The target is a bacterial single-stranded DNA-binding protein.

Target sequence: MRGVNRVMLIGNLGKDPDIQILEGNIAVAKFSLATTETYKDRSGKLISQTEWHTVVLWRGLADLAQKYLHRGSLVYIEGRLKTRSWEDKEGNKKFATEIVGDNLIMLDKRSDGGDVHDATHGEELPPPAIEGNDERLPF

Starting nanobody, numbered sequentially along its chain: QLQLVESGGGLVQAGGSLRLSCTASGSAPLMGWFRQGPGKEREFVAVIVIEVGYTYYVDSVKGRFTISRDNAKNTLYLQMNSLKSEDTAVYYCAAWTRSTAVLSYWGKGTRVTVSS

A model of the two together, with the target as the first chain:
Amino acid sequence: MRGVNRVMLIGNLGKDPDIQILEGNIAVAKFSLATTETYKDRSGKLISQTEWHTVVLWRGLADLAQKYLHRGSLVYIEGRLKTRSWEDKEGNKKFATEIVGDNLIMLDKRSDGGDVHDATHGEELPPPAIEGNDERLPF
Amino acid sequence: QLQLVESGGGLVQAGGSLRLSCTASGSAPLMGWFRQGPGKEREFVAVIVIEVGYTYYVDSVKGRFTISRDNAKNTLYLQMNSLKSEDTAVYYCAAWTRSTAVLSYWGKGTRVTVSS
């Protein structure tokens, strides 16, 4: 038994996706995605709490992100958690947890006859290098 | 092939209620409702993640509309309360499958008209 690693997110992009084309003409897109929950505190007041996620899309999904996604876009993402590590120049071990997307559905865009393609998740690629400490992650 | 058939549309006065139904020929992990008002682009209304029961709504319908699913009947519902003239639209049921390609399925729509 291998366990379960599944993430489902619905939320809005914090800014336009960062796009890179890697060696071999491989597209990678990264963006921050906000999910917001509303709950009542002890006094009955409504409180909104936002959690930010780093989403990574590869190949055809990255192409869709480049073409159609912008700051504020509303999307549904299915994917999996991927944690990467590195050492900074002081020798400290650093970690980043990202969501590698397997499916992208644009909830604020018209879907033309079901042409959303499941891109590229049958091929393993190394995680993109290094995240920043904000919602934008340059490669 | 997943087939979706909407029903329950009609004419209703502002402040009234309607319940839309969408009967599916099979199951899908994600289902939802979109609408297209006169002269407007199709817009998102609500979605439900079937496996976990999470629902998500566009802000303009929050608190007024409720999306739900009857798994035994393969039927998706949209309960629409406190209807406004701005809710006048053709309402479409949508579903997305988790195959080797993400496929979206759409019904033909059911018309909702909210009179002042």

All structures and binding outcomes here are computed predictions, and none comes from a measurement.

## Design 1: Val47

With phenylalanine in place of Val47, is the nanobody a stronger or weaker binder than the starting baseline? Weaker, by prediction. Val47, just before CDR2, only grazes target Ile10 and Leu107. The variant cannot be placed reliably on the target, so crowding by the ring is only a possible explanation.

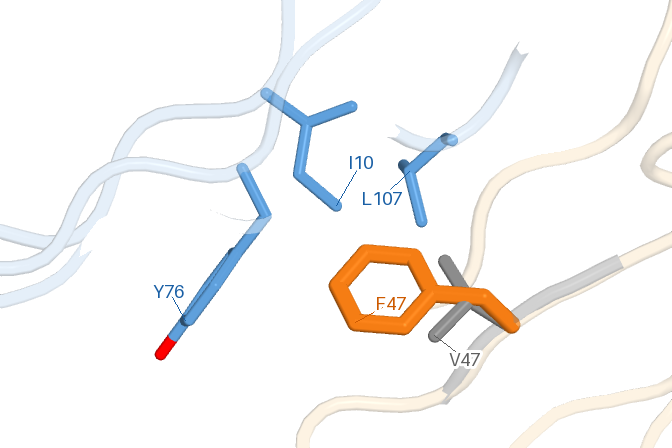
Phenylalanine (orange) in place of Val47 (gray), overlaid on the baseline pose, with target Ile10, Tyr76 and Leu107 in blue. Each close-up shows one of several predicted models, with close polar atoms joined by dashes; a bond that most other predictions lack is treated as absent in the text.

## Design 2: Ser104

Does threonine in place of the binder's Ser104 do anything to predicted binding? Not really. The pose shifts, but neither side chain, late in CDR3, keeps a lasting hold on the target. Serine stays.

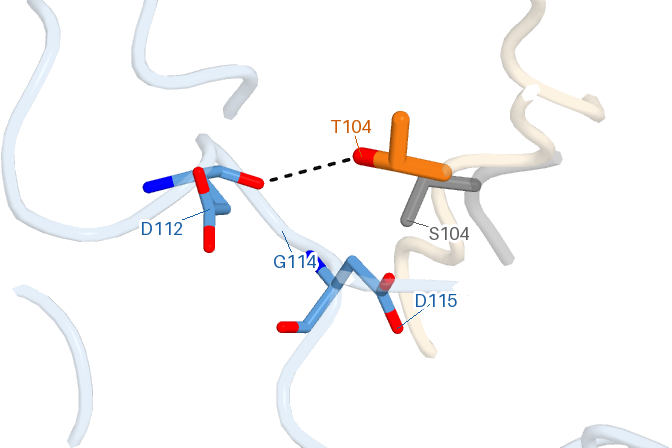
Threonine in place of Ser104, in the new pose, with target Asp112, Gly114 and Asp115.

## Design 3: Tyr56

How would you describe the impact of aspartate in place of the binder's Tyr56? Strongly negative for predicted binding. The tyrosine, just past CDR2, rests against target Ile10 and Leu74, and the variant finds no dependable pose. A short, charged side chain probably makes a poor cover for these hydrophobic strand residues.

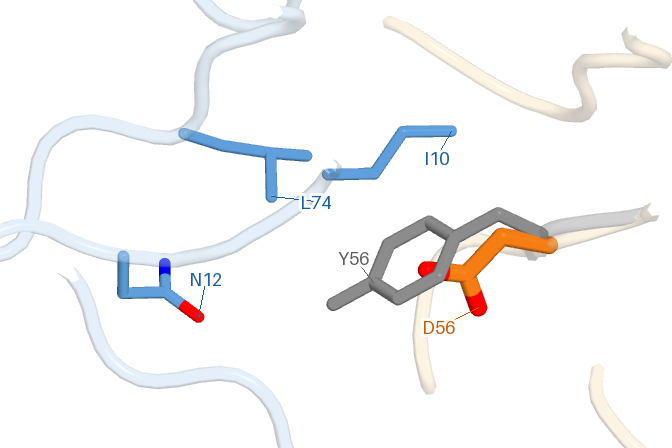
Aspartate in place of Tyr56, overlaid on the baseline pose, with target Ile10, Asn12 and Leu74.

## Design 4: Val102

Does asparagine in place of the binder's Val102 favour predicted binding or disfavour it? Neither, it seems. Valine lies against target Ile105, while asparagine, in a shifted pose, just brushes target Leu64. This CDR3 contact appears dispensable, though the baseline keeps valine.

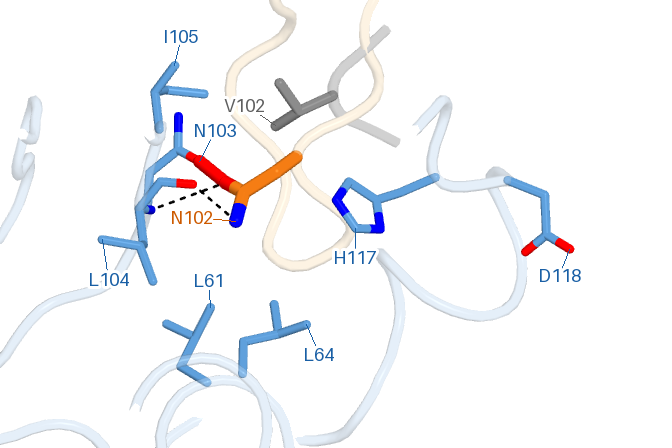
Asparagine in place of Val102, with target residues including Leu64 and Ile105.

## Design 5: Val47

Is the nanobody stronger or weaker with tryptophan in place of Val47? Its predicted binding is far weaker. Valine's light touch on target Ile10 and Leu107 again gives way to an uncertain pose. The larger of the two aromatics costs more, suggesting that space here is limited.

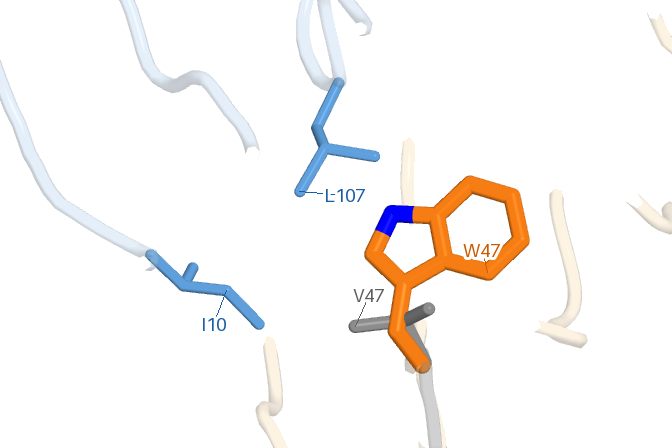
Tryptophan in place of Val47, overlaid on the baseline pose, with target Ile10 and Leu107.

## Design 6: Ala101

Does proline in place of the binder's Ala101 change binding at all? Yes, it is predicted to strengthen it. Alanine has no consistent partner, whereas proline meets target Asn103. The pose moves, and binder Arg98 loses its packing against target Glu78. Proline restricts the backbone and may hold CDR3 in a useful shape. This design becomes the baseline.

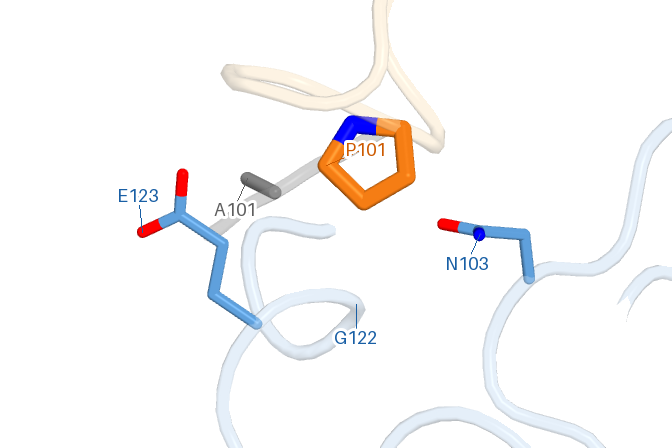
Proline in place of Ala101, in the new pose, with target Asn103, Gly122 and Glu123.

## Design 7: Val49, Thr100 and Leu103

What is the impact of giving the binder isoleucine in place of Val49, aspartate in place of Thr100 and phenylalanine in place of Leu103? Positive for predicted binding, and all three join the baseline.

In CDR2, Ile49 presses against target Ile10 and Tyr76, which valine hardly reaches. Asp100 gains a hydrogen bond to target His117, while position 103 leaves that histidine for target Ile105 and Leu107. In the altered pose, binder Arg98 and Pro101 also gain contacts. Better hydrophobic coverage plausibly helps, but this design cannot apportion the credit.

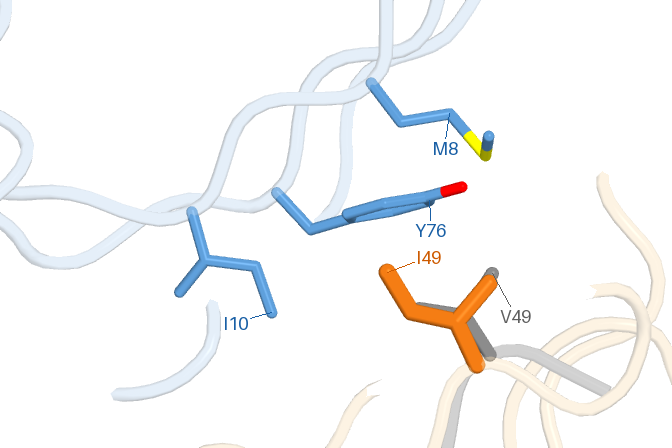
Isoleucine in place of Val49, with target Met8, Ile10 and Tyr76.

## Design 8: Phe103

Does tyrosine in place of the binder's Phe103 favour binding or disfavour it? The prediction is that it disfavours it. The ring loses target Ile105 and Leu107, the pose shifts, and binder Trp96 trades target Tyr76, Glu78 and Asn103 for Leu107. The added hydroxyl may be hard to bury against this nonpolar patch. Phenylalanine stays.

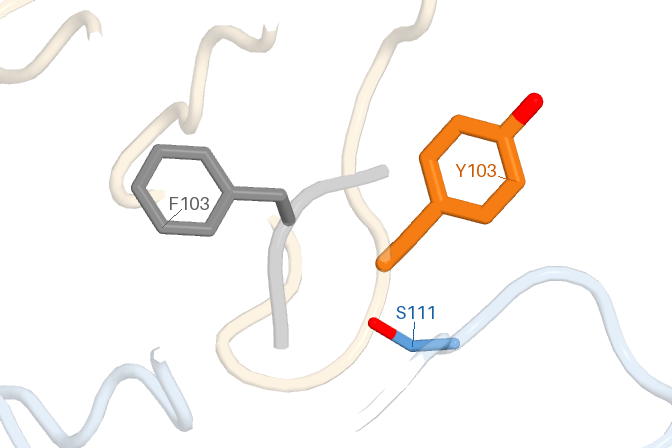
Tyrosine in place of Phe103, in the new pose, with target Ser111.

## Design 9: Glu51, Arg98 and Phe103

Is the binder stronger or weaker with alanine in place of Glu51, lysine in place of Arg98 and alanine in place of Phe103? Far weaker than the baseline, as modelled. Lys98 preserves the salt bridge to target Glu78, but Ala51 loses the one to target Arg6, and Ala103 gives up target Ile105 and Leu107. The pose changes, and binder Ile49 loses target Ile10. Removing the ring probably contributes, although no substitution is isolated.

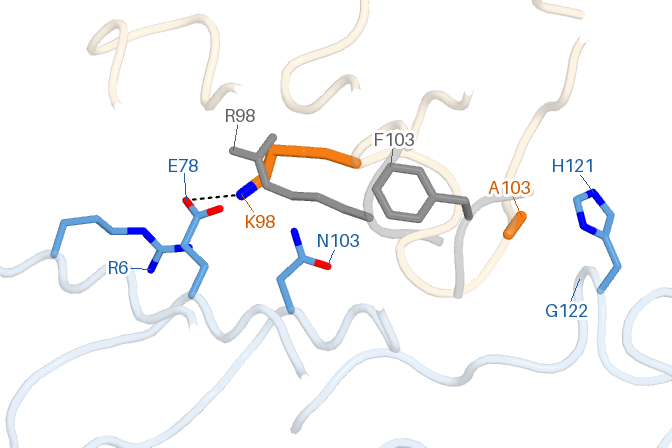
Lysine in place of Arg98 and alanine in place of Phe103, in the new pose, with target residues including Arg6, Glu78 and Asn103.

## Design 10: Asp100

Does serine in place of the binder's Asp100 do anything to binding? Not really, it is predicted to be neutral. Serine drops the hydrogen bond to target His117 and only skims target Leu104 and Val116, so that bond seems to add little. Aspartate remains.

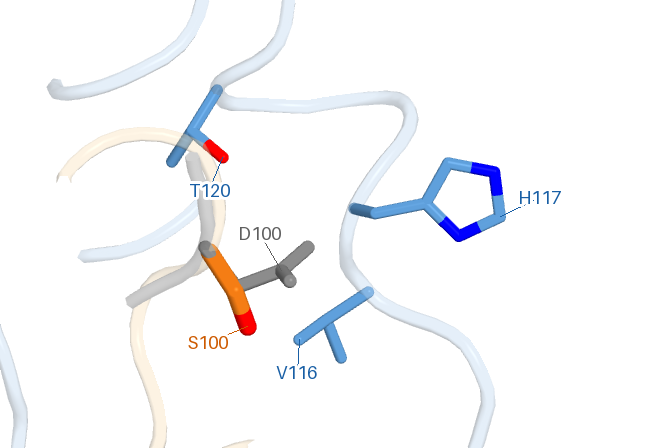
Serine in place of Asp100, with target Val116, His117 and Thr120.

## Design 11: Tyr56, Arg98 and Phe103

How would you describe the effect on the binder of phenylalanine in place of Tyr56, tyrosine in place of Arg98 and methionine in place of Phe103? Negative for predicted binding. Phe56 still covers target Ile10 and Leu74, and Tyr98 turns the salt bridge with target Glu78 into a hydrogen bond. Met103 loses target Ile105 and Leu107 as the pose shifts, and binder Trp96 changes partners as in design 8. That resemblance makes position 103 the main suspect.

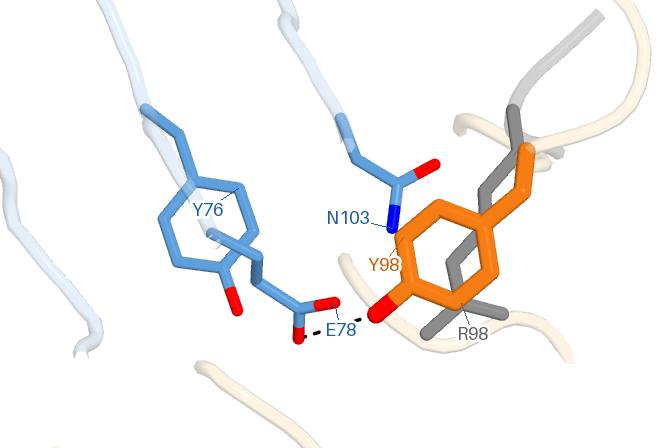
Tyrosine in place of Arg98, with target Tyr76, Glu78 and Asn103.

## Design 12: Glu51, Arg98 and Ser99

Is binding favoured or disfavoured when the nanobody has serine in place of Glu51, tyrosine in place of Arg98 and glycine in place of Ser99? Neither, the prediction suggests, so the baseline stands. The salt bridges to target Arg6 and Glu78 disappear, as does Ser99's backbone hydrogen bond to target Thr120. Tyr98 hydrogen-bonds to target Glu78 and retains arginine's packing. Either the lost bonds matter little or the substitutions offset one another.

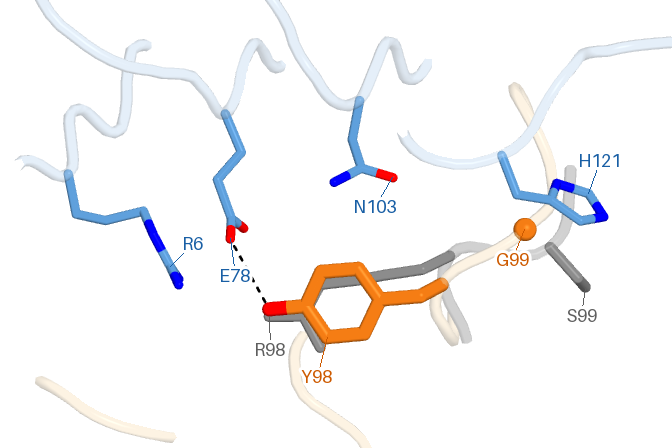
Tyrosine in place of Arg98 and glycine in place of Ser99, with target Arg6, Glu78, Asn103 and His121.

## Design 13: Glu51, Arg98 and Asp100

Is the binder stronger or weaker with glycine in place of Glu51, lysine in place of Arg98 and asparagine in place of Asp100? It is predicted to be weaker. Their bonds to target Arg6, Glu78 and His117 vanish, Lys98 merely grazes target Asn103, and binder Ile49 leaves target Ile10. Designs 10 and 12 tolerate similar polar losses, so the missing packing may matter more.

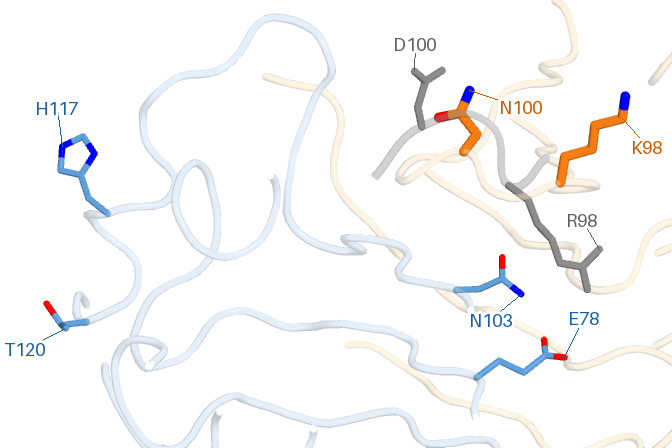
Asparagine in place of Asp100 and lysine in place of Arg98, with target Glu78, Asn103, His117 and Thr120.

## Design 14: Leu30, Ile49 and Pro101

Does binding change when the nanobody has valine in place of Leu30, phenylalanine in place of Ile49 and tryptophan in place of Pro101? Yes, it is predicted to weaken greatly. In CDR1, Val30 loses target Tyr76, while CDR2's Phe49 keeps isoleucine's partners. Trp101 retains the contacts proline now makes with target Leu64 and Met106, but loses Val116 and Thr120. Binder Glu51 and Trp96 also shed contacts. The larger rings may distort the fit, but the blame cannot be assigned.

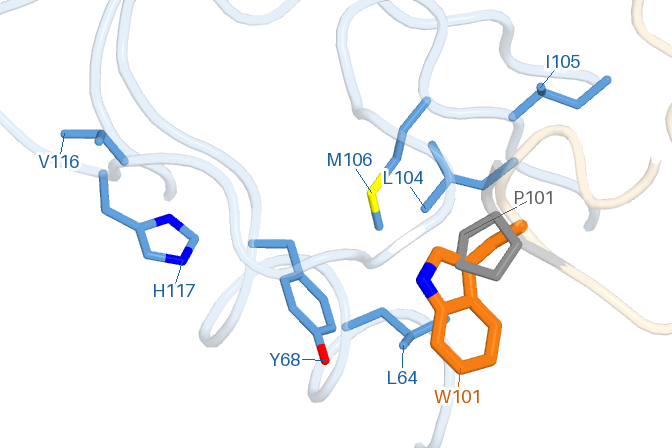
Tryptophan in place of Pro101, with target residues including Leu64, Met106 and Val116.

## Design 15: Pro29

What is the impact of alanine in place of the binder's Pro29? Positive for predicted binding, so alanine is kept. Neither residue engages the target steadily, although binder Val102 gains a contact with target Arg110. The local contacts do not explain the gain; perhaps a freer CDR1 backbone helps.

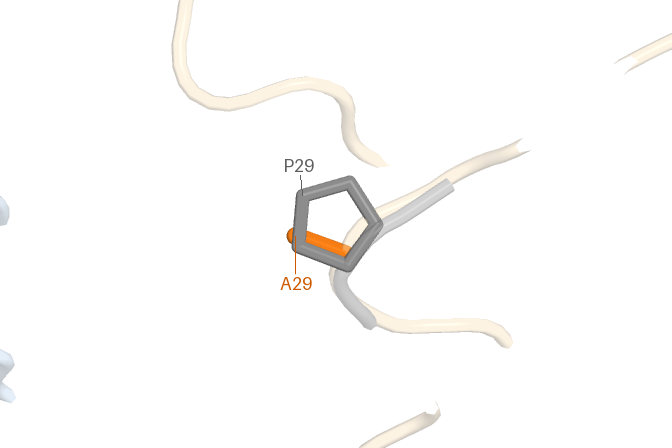
Alanine in place of Pro29, with no target residue near enough to draw.

## What the target wants

Design 15 is the overall best, with far better predicted binding than the start. It carries Ala29, Ile49, Asp100, Pro101 and Phe103.

Final sequence: QLQLVESGGGLVQAGGSLRLSCTASGSAALMGWFRQGPGKEREFVAVIIIEVGYTYYVDSVKGRFTISRDNAKNTLYLQMNSLKSEDTAVYYCAAWTRSDPVFSYWGKGTRVTVSS

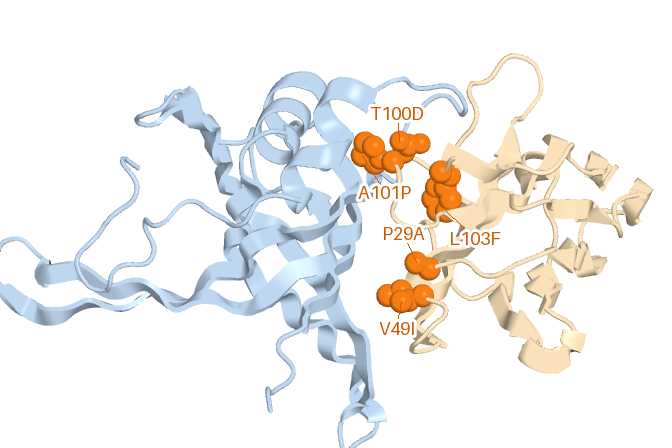
The final complex, with the target pale blue, the binder pale orange and the changed side chains as orange spheres.

The predictions favour nonpolar packing across the target's strands. Binder Leu30, Ile49, Val52 and Tyr56 together cover target Met8, Ile10, Leu74 and Tyr76. Binder Phe44, Trp96 and Phe103 extend that cover to target Ile105 and Leu107.

In the binder's loops, they favour alanine at 29 and proline at 101, which forms a backbone hydrogen bond with target Met106. Position 98 seems to suit a large side chain lying against target Glu78 and Asn103. The salt bridges and the hydrogen bond from binder Asp100 look more negotiable.

The predictions argue against aromatic bulk at binder position 47, aspartate at 56 and tyrosine at 103. Alanine or methionine at 103, lysine at 98, valine at 30 and large rings at 49 or 101 are also suspect, though they appear only alongside other substitutions.